# Tuning a minibinder against a polymerase beta nucleotidyltransferase domain

Target sequence: MQLSKEMINKIEKVLRERNVSKASIFGSYARGDASDNSDIDLLIEPAKKSLFEIAGIKMDLEKALDKEFDVLTYNGLNYSRDAEFKEGVLKEHMIII

Starting binder, 79 residues: QRLRRDDISLARRVAKKLEGLIAATEDPERRRILQWVRQAVLQFLAIYSKGDESADFYAERRRARRAFVLEILDLLENQ

Folding the sequences together gives this model.
């Protein structure tokens, strides 16, 4: 299962309202193997390095799409110190902004 | 390996710092965000407090959430 055009448009709208200019989908929705229960995995570059900004983006997305989101930043990939995970995310990600 | 010993002690300190921030925050939306972030840190501690990463075989979801918590620890340490 992949994201519909309507869902992608809703995600883009929320992110633009938050001044996010770089965003990708990763995980099961990027691979096309998502189920109805799958979270949407989103990689972003937030406009502000703030827990309130990151958490606010997640909450706005969940409200707009009525689905769970895992929101990750490029900075968070680096702080994970999980090179295999970082490489996997960056290989599979699907650019939406 | 991917977690350092200091990450666990930092997470404990950050959980206490979040408790104080929640008590000091009057705005309901910000307070709810802080409570939610504290829950994420507590879940991280429940999973990783013994330093054993073998259970982290793991769904991509768990690795993404670990990365989020590690970023939060950095943001709160540096602010």
């Amino acid at each position: 299962m992949q994201l519909s055009k309507e869902m992608i448009n809703k995600i883009e709208k929320v992110l633009r309202e938050r001044n996010v200019s770089k965003a990708s989908i990763f995980g099961s929705y990027a691979r096309g193997d998502a189920s109805d229960n799958s979270d949407i995995d989103l990689l972003i570059e937030p406009a502000k390095k703030s827990l309130f900004e990151i958490a606010g983006i997640k909450m706005d997305l969940e409200k707009a799409l009525d689905k769970e989101f895992d929101v990750l930043t490029y900075n968070g990939l680096n702080y994970s110190r999980d090179a295999e995970f970082k490489e996997g995310v960056l290989k599979e990600h699907m650019i939406i902004i | 390996q991917r977690l350092r010993r200091d990450d666990i002690s930092l997470a404990r300190r950050v959980a206490k710092k979040l408790e104080g921030l929640i008590a000091a925050t009057e705005d309901p939306e910000r307070r709810r965000i802080l409570q939610w972030v504290r829950q994420a840190v507590l879940q991280f501690l429940a999973i990783y407090s013994k330093g054993d990463e073998s259970a982290d075989f793991y769904a991509e979801r768990r690795r993404a959430r670990r990365a989020f918590v590690l970023e939060i620890l950095d943001l709160l340490e540096n602010q």

The target is a polymerase beta nucleotidyltransferase domain-containing protein from Halanaerobiaceae, possibly just one domain of it. The site spans a largely nonpolar helical face (Leu51 to Met59), an acidic patch (Asp39, Asp41, Glu68, Asp70) and a stretch from Tyr79 to Phe85. The binder meets it mainly through helices 2 and 4.

All structures and binding outcomes here are computed, not measured. Each variant is compared with the baseline, the best design up to that point.

## Helix 4 and the charged patches

R61K+R65L likely disfavors complex formation in the model. Binder Lys61 keeps the arginine's salt bridge to target Asp39 and adds one to Asp70. Binder Leu65, however, holds no steady contact, where Arg65 paired with target Asp39, Glu68 and Asp70. Removing a positive charge from this acidic patch is a plausible cost, though the binder's N-terminal region also lets go of target Arg81.

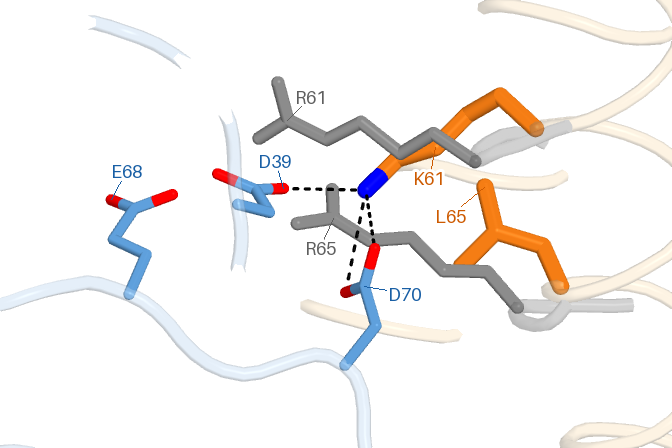
R61K+R65L near target Asp39, Glu68 and Asp70, with old side chains gray, new ones orange and target residues blue. The close-ups each come from a single predicted structure, whose polar contacts are dashed; only those that persist from model to model count as bonds in the text.

The predicted verdict on R30M+E60R+Q79R is sharply reduced binding. In the baseline, binder Arg30 rests on target Phe52, binder Glu60 pairs with target Arg31, and binder Gln79 has no lasting partner. The variant cannot be placed reliably, so contacts cannot show which edit matters.

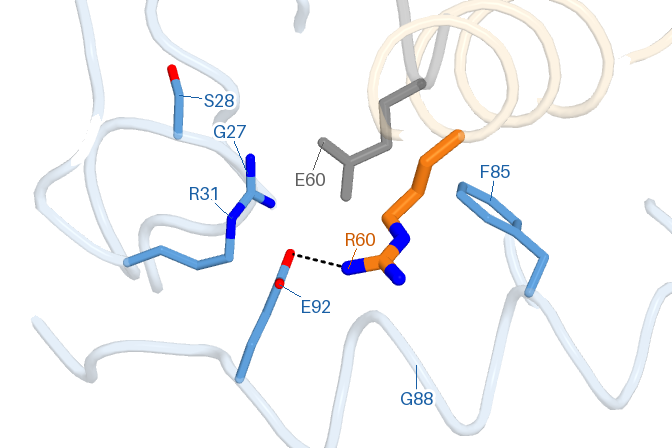
E60R with target Arg31, Phe85 and Glu92.

Once R30E+E60R is made, the binder is expected to grip the target more loosely than the baseline does. Binder Glu30 still lies against target Phe52. Binder Arg60 gains a salt bridge to target Glu92 and touches Phe85, but now faces the like charge of target Arg31. Reversing this charge trades one repulsion for another, perhaps unfavorably, though R30E may contribute.

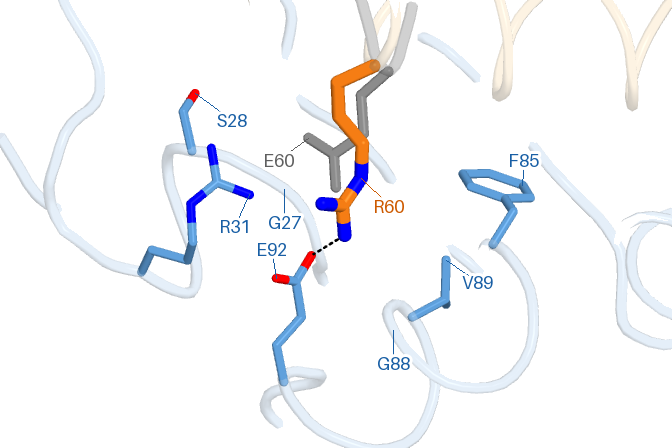
E60R among target Ser28, Arg31, Phe85 and Glu92.

For predicted binding, R65A+L70F is detrimental. Binder Phe70 covers target Tyr79 and Ser80, as leucine did, while binder Ala65 is too short and uncharged to keep arginine's salt bridges. The N-terminal contacts with target Arg81 disappear again. New hydrogen bonds from binder Arg66 and Asp74 apparently do not compensate.

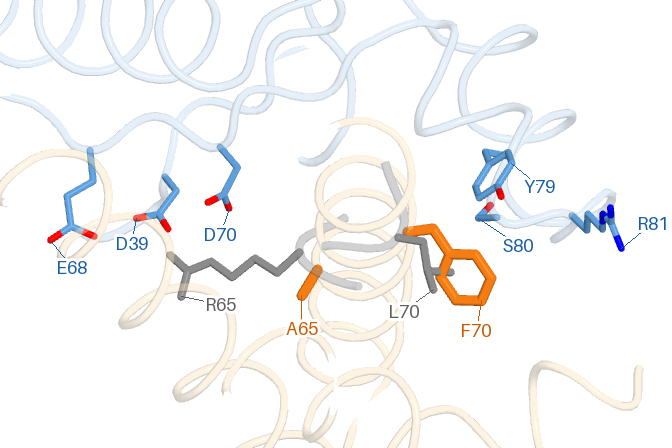
R65A+L70F with target Asp39, Glu68, Asp70, Tyr79 and Ser80.

E60G+R63Q likely disfavors complex formation strongly, with no dependable modeled pose. The edits remove the binder charges that paired with target Arg31 (from Glu60) and with target Asp82 and Glu84 (from Arg63). Glycine can also destabilize a helix, so lost pairing and a looser helix 4 are both possible causes.

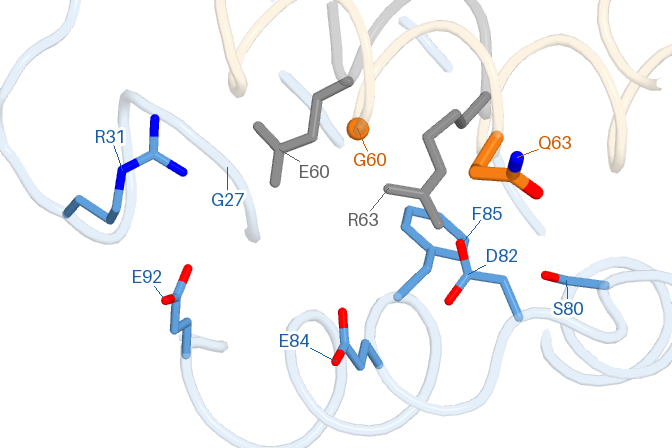
E60G+R63Q with target Arg31, Asp82, Glu84 and Phe85.

## The edge of helix 2 and the middle of helix 4

The computed verdict on E29R+R32E is improved binding. Binder Glu29 had no steady partner, and Arg32 only grazed target Met59. Now binder Arg29 pairs with target Asp60, despite the nearby target Arg18, while binder Glu32 lies on target Met59 and pairs with Lys63. The swap preserves net charge, so the gain probably comes from placing each charge opposite a complementary one. This variant becomes the baseline.

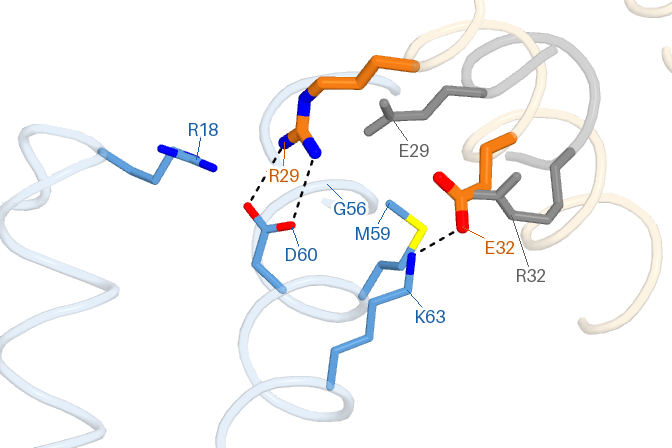
E29R+R32E with target Arg18, Met59, Asp60 and Lys63.

With R65I+F68M, the binder is predicted to hold the target far more loosely than the baseline does. Binder Ile65 abandons the acidic patch, as leucine and alanine did. Binder Met68 touches target Leu72 instead of Ile54, Ala55 and Lys58, where the phenylalanine ring lay. Giving up both charge pairing and ring packing could explain the large drop.

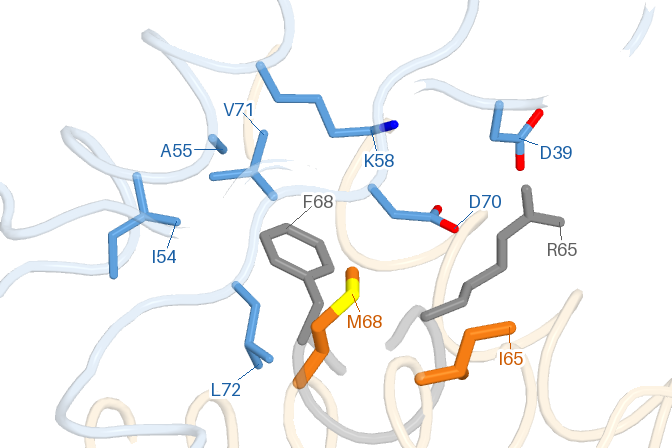
R65I+F68M with target Asp39, Ile54, Ala55, Lys58, Asp70 and Leu72.

For binding to the target, F68W+E71A is predicted to be highly detrimental. No trustworthy pose emerges. Tryptophan may be too bulky for the place binder Phe68 occupies, and alanine cannot supply the hydrogen bond from binder Glu71 to target Thr73, but these effects cannot be separated.

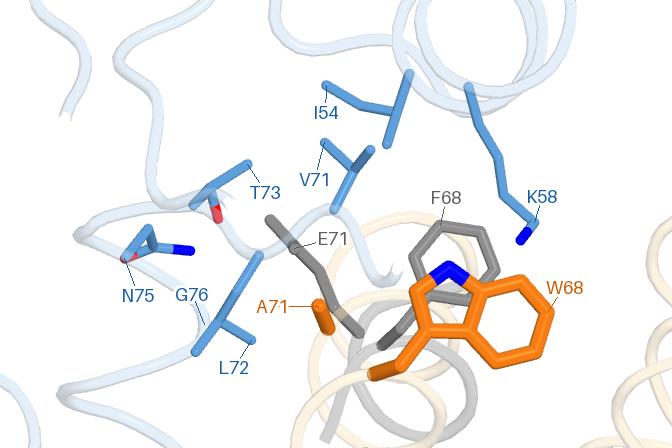
F68W+E71A with target Ile54, Lys58, Thr73 and Gly76.

R30E+A67H+E71D likely disfavors the modeled complex. Binder Glu30 stays on target Phe52, and binder Asp71 still hydrogen-bonds to target Thr73. Binder His67 reaches target Phe26, Asp70, Leu72 and Phe85, where alanine made only glancing contact. Yet the pose shifts, and the salt bridges from binder Arg29 to target Asp60 and binder Asp7 to target Arg81 break. Local gains may come at the expense of the overall fit.

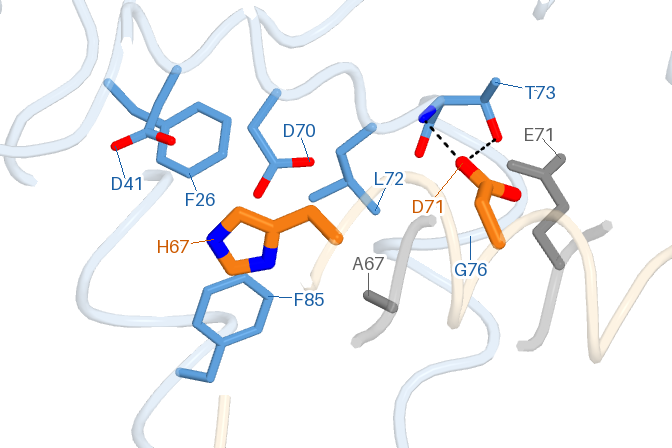
A67H+E71D with target Phe26, Asp70, Leu72, Thr73 and Phe85.

## The nonpolar face and its surroundings

The modeled verdict on I33H+R61K is reduced binding. Binder Lys61 forms salt bridges with target Asp39, Asp41 and Asp70, where arginine only brushed Asp70. Binder His33 stays on target Phe52 and Met59, exchanging Gly56 for Ala55. A polar ring may suit this greasy surface less than isoleucine does, but R61K appears in an earlier weaker variant too, and binder Asp7 again loses target Arg81.

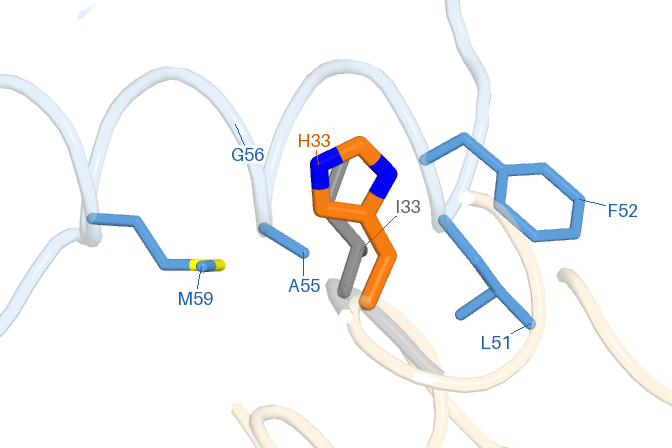
I33H with target Phe52, Ala55, Gly56 and Met59.

Once Q1P+F68G is made, the expected grip is much looser than the baseline's. Binder Pro1 drops glutamine's contacts with target Arg81 and Asp82. Binder Gly68 leaves target Ile54, Ala55 and Lys58 and scarcely reaches Leu72. Smaller, larger and more flexible replacements for Phe68 have now all accompanied steep losses, suggesting a close fit for that ring, although none is tested alone.

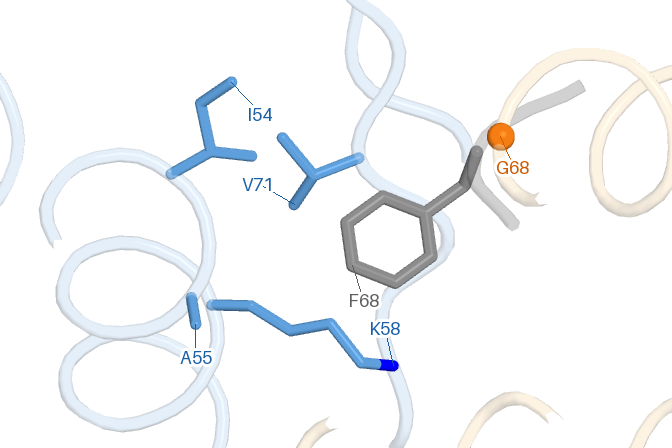
F68G with target Ile54, Ala55 and Lys58.

In the prediction, A64R+L70D is severely detrimental to binding. Binder Arg64 keeps alanine's contact with target Phe26, reaches Phe85, and pairs with Asp41 and Asp70. Binder Asp70, however, loses leucine's packing on target Tyr79, and binder Asp7 and Arg29 lose their salt bridges. The lost nonpolar contact, or crowding by the long arginine, may outweigh the new pairs.

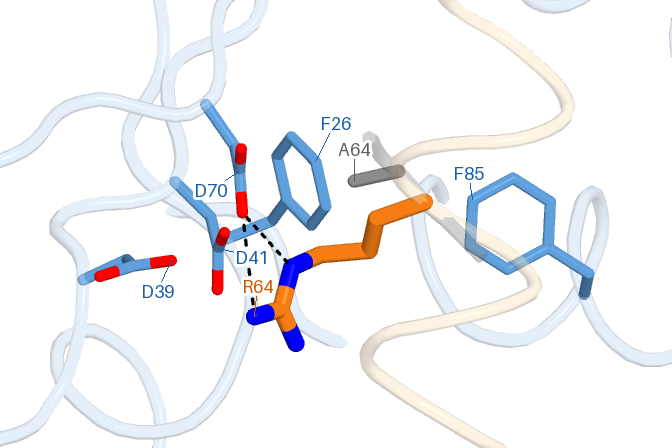
A64R with target Phe26, Asp41, Asp70 and Phe85.

I33F+A67Q likely disfavors complex formation by a wide computed margin. The variant has no reliable pose, so its contacts offer no explanation. Both edits add bulk: at binder position 33, isoleucine already fits against target Phe52, Gly56 and Met59, while binder Ala67 lightly touches target Leu72, Gly76, Ser80 and Phe85.

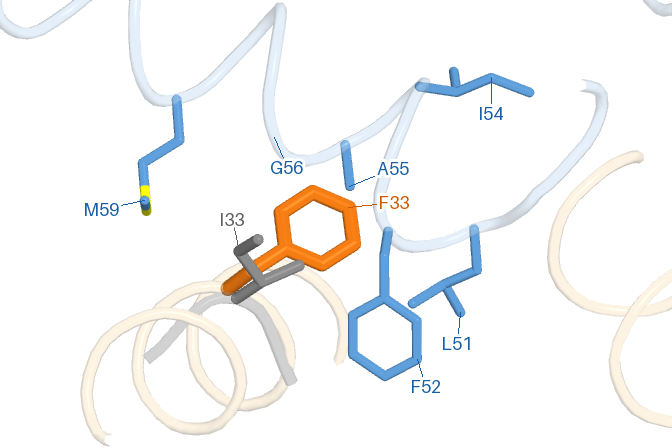
I33F, laid onto the baseline's pose, with target Phe52, Ala55, Gly56 and Met59.

The predicted verdict on R30Q+W36F+I72L is improved binding. Binder Gln30 stays on target Phe52, so that contact needs no charge. Binder Phe36 keeps target Lys58 and Met59 but leaves Ala55, and binder Leu72 touches target Ile54 as well as Leu51. Binder Arg61 also pairs with target Glu68. A better fit along the nonpolar face is plausible, though no single edit can be credited. All three join the baseline.

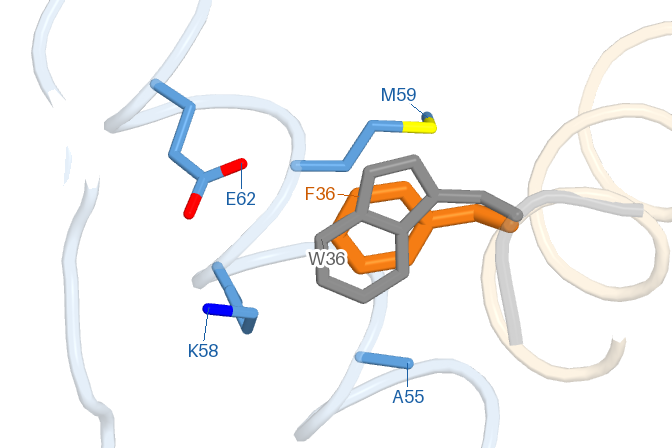
W36F with target Ala55, Lys58 and Met59.

## The chain ends and the region around target Phe85

Once Q1S+A67Q is made, the binder is expected to grip more tightly than the baseline does. Binder Ser1 makes a backbone hydrogen bond to target Arg81, which glutamine only skimmed. Binder Gln67 extends alanine's contact with target Ser80 to Leu72 and Phe85, and binder Arg66 pairs with target Asp82. These gains seem to outweigh lost contacts with target Ile54 and Tyr79, and both edits are carried forward. Since A67Q is accommodated here, I33F is the likelier cause of the earlier drop, although the baseline has changed.

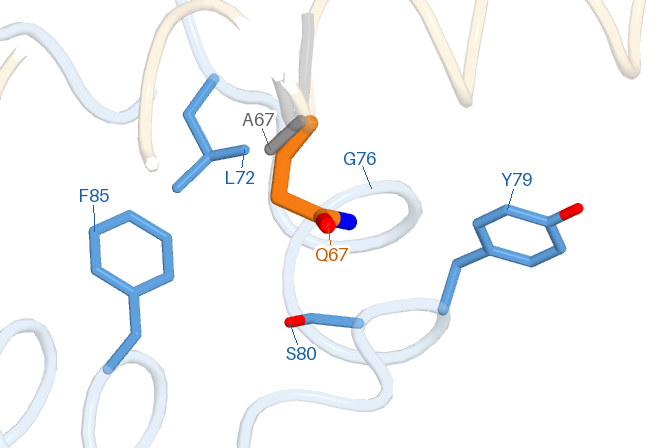
A67Q with target Leu72, Ser80 and Phe85.

For predicted binding, R63Q+L75N is strongly detrimental. Binder Gln63 loses arginine's salt bridge to target Asp82 and its packing on Phe85. Binder Asn75 only grazes target Leu51, whereas leucine lay on Lys49 and Ser50. The pose shifts and several N-terminal contacts vanish, consistent with helix 4 losing support at two separate points.

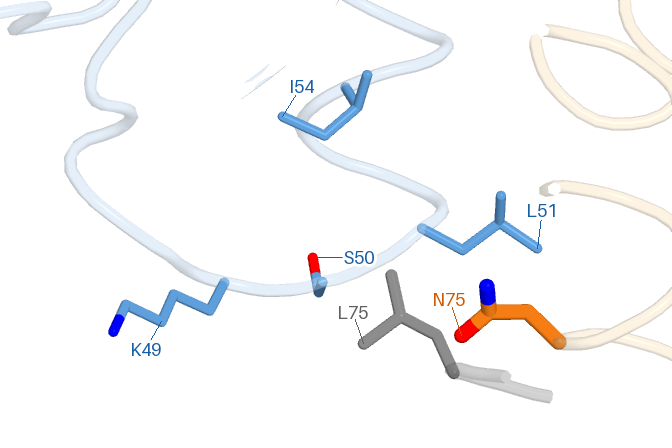
L75N with target Lys49, Ser50 and Leu51.

L75N+L76I likely disfavors the modeled complex strongly. Binder Asn75 again leaves target Lys49 and Ser50, and binder Ile76 loses leucine's contact with target Leu51. Farther away, binder Glu60 loses target Arg31. The end of helix 4 appears to depend on side-chain shape as well as nonpolar character, though L75N, shared with the previous variant, could account for much of the loss.

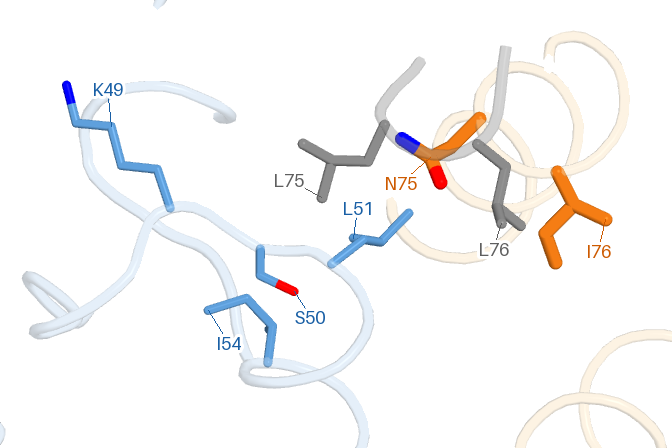
L75N+L76I with target Lys49, Ser50, Leu51 and Ile54.

## What the target asks of a binder

The best design carries Q1S+E29R+R30Q+R32E+W36F+A67Q+I72L. It has a confidently modeled interface and is predicted to bind far better than the starting binder.

Final sequence: SRLRRDDISLARRVAKKLEGLIAATEDPRQREILQFVRQAVLQFLAIYSKGDESADFYAERRRARRQFVLELLDLLENQ

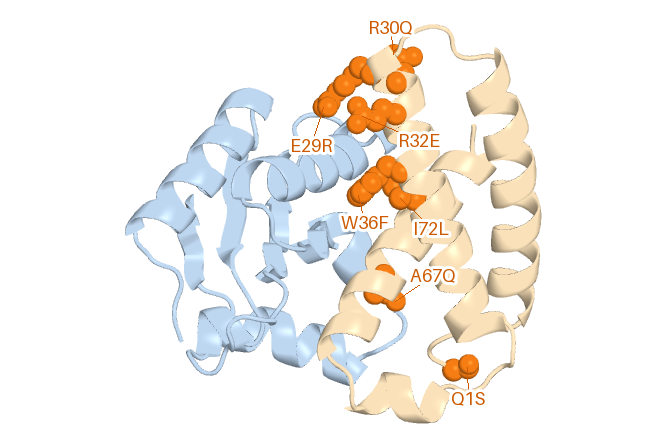
The whole final complex, with the target pale blue, the binder pale orange and side chains that differ from the start as orange spheres.

Because the edits come in groups, the preferences at individual positions are inferences. On the target face from Leu51 to Met59, the predictions favor well-fitted nonpolar side chains: binder Ile33, Phe36, Phe68, Leu72 and Leu76, with Leu75 on the adjoining target Lys49 and Ser50. Uncharged Gln30 serves against target Phe52.

Around that face, they favor matched charges: binder Arg29 opposite target Asp60, Glu32 opposite Lys63, Glu60 opposite Arg31, Arg63 and Arg66 opposite Asp82, and Arg61 and Arg65 over the acidic patch. Neutral, polar Gln67 suits the space by target Leu72 and Phe85, while binder Glu71 and Ser1 supply hydrogen bonds to target Thr73 and Arg81.

The predictions argue against replacing binder Phe68, putting a ring at position 33, removing the positive charge at 63 or 65 or the negative charge at 60, and making position 70 or 75 polar. They also caution against adding contacts that disturb the rest of the interface, since several variants gain new salt bridges and are still predicted to bind less well.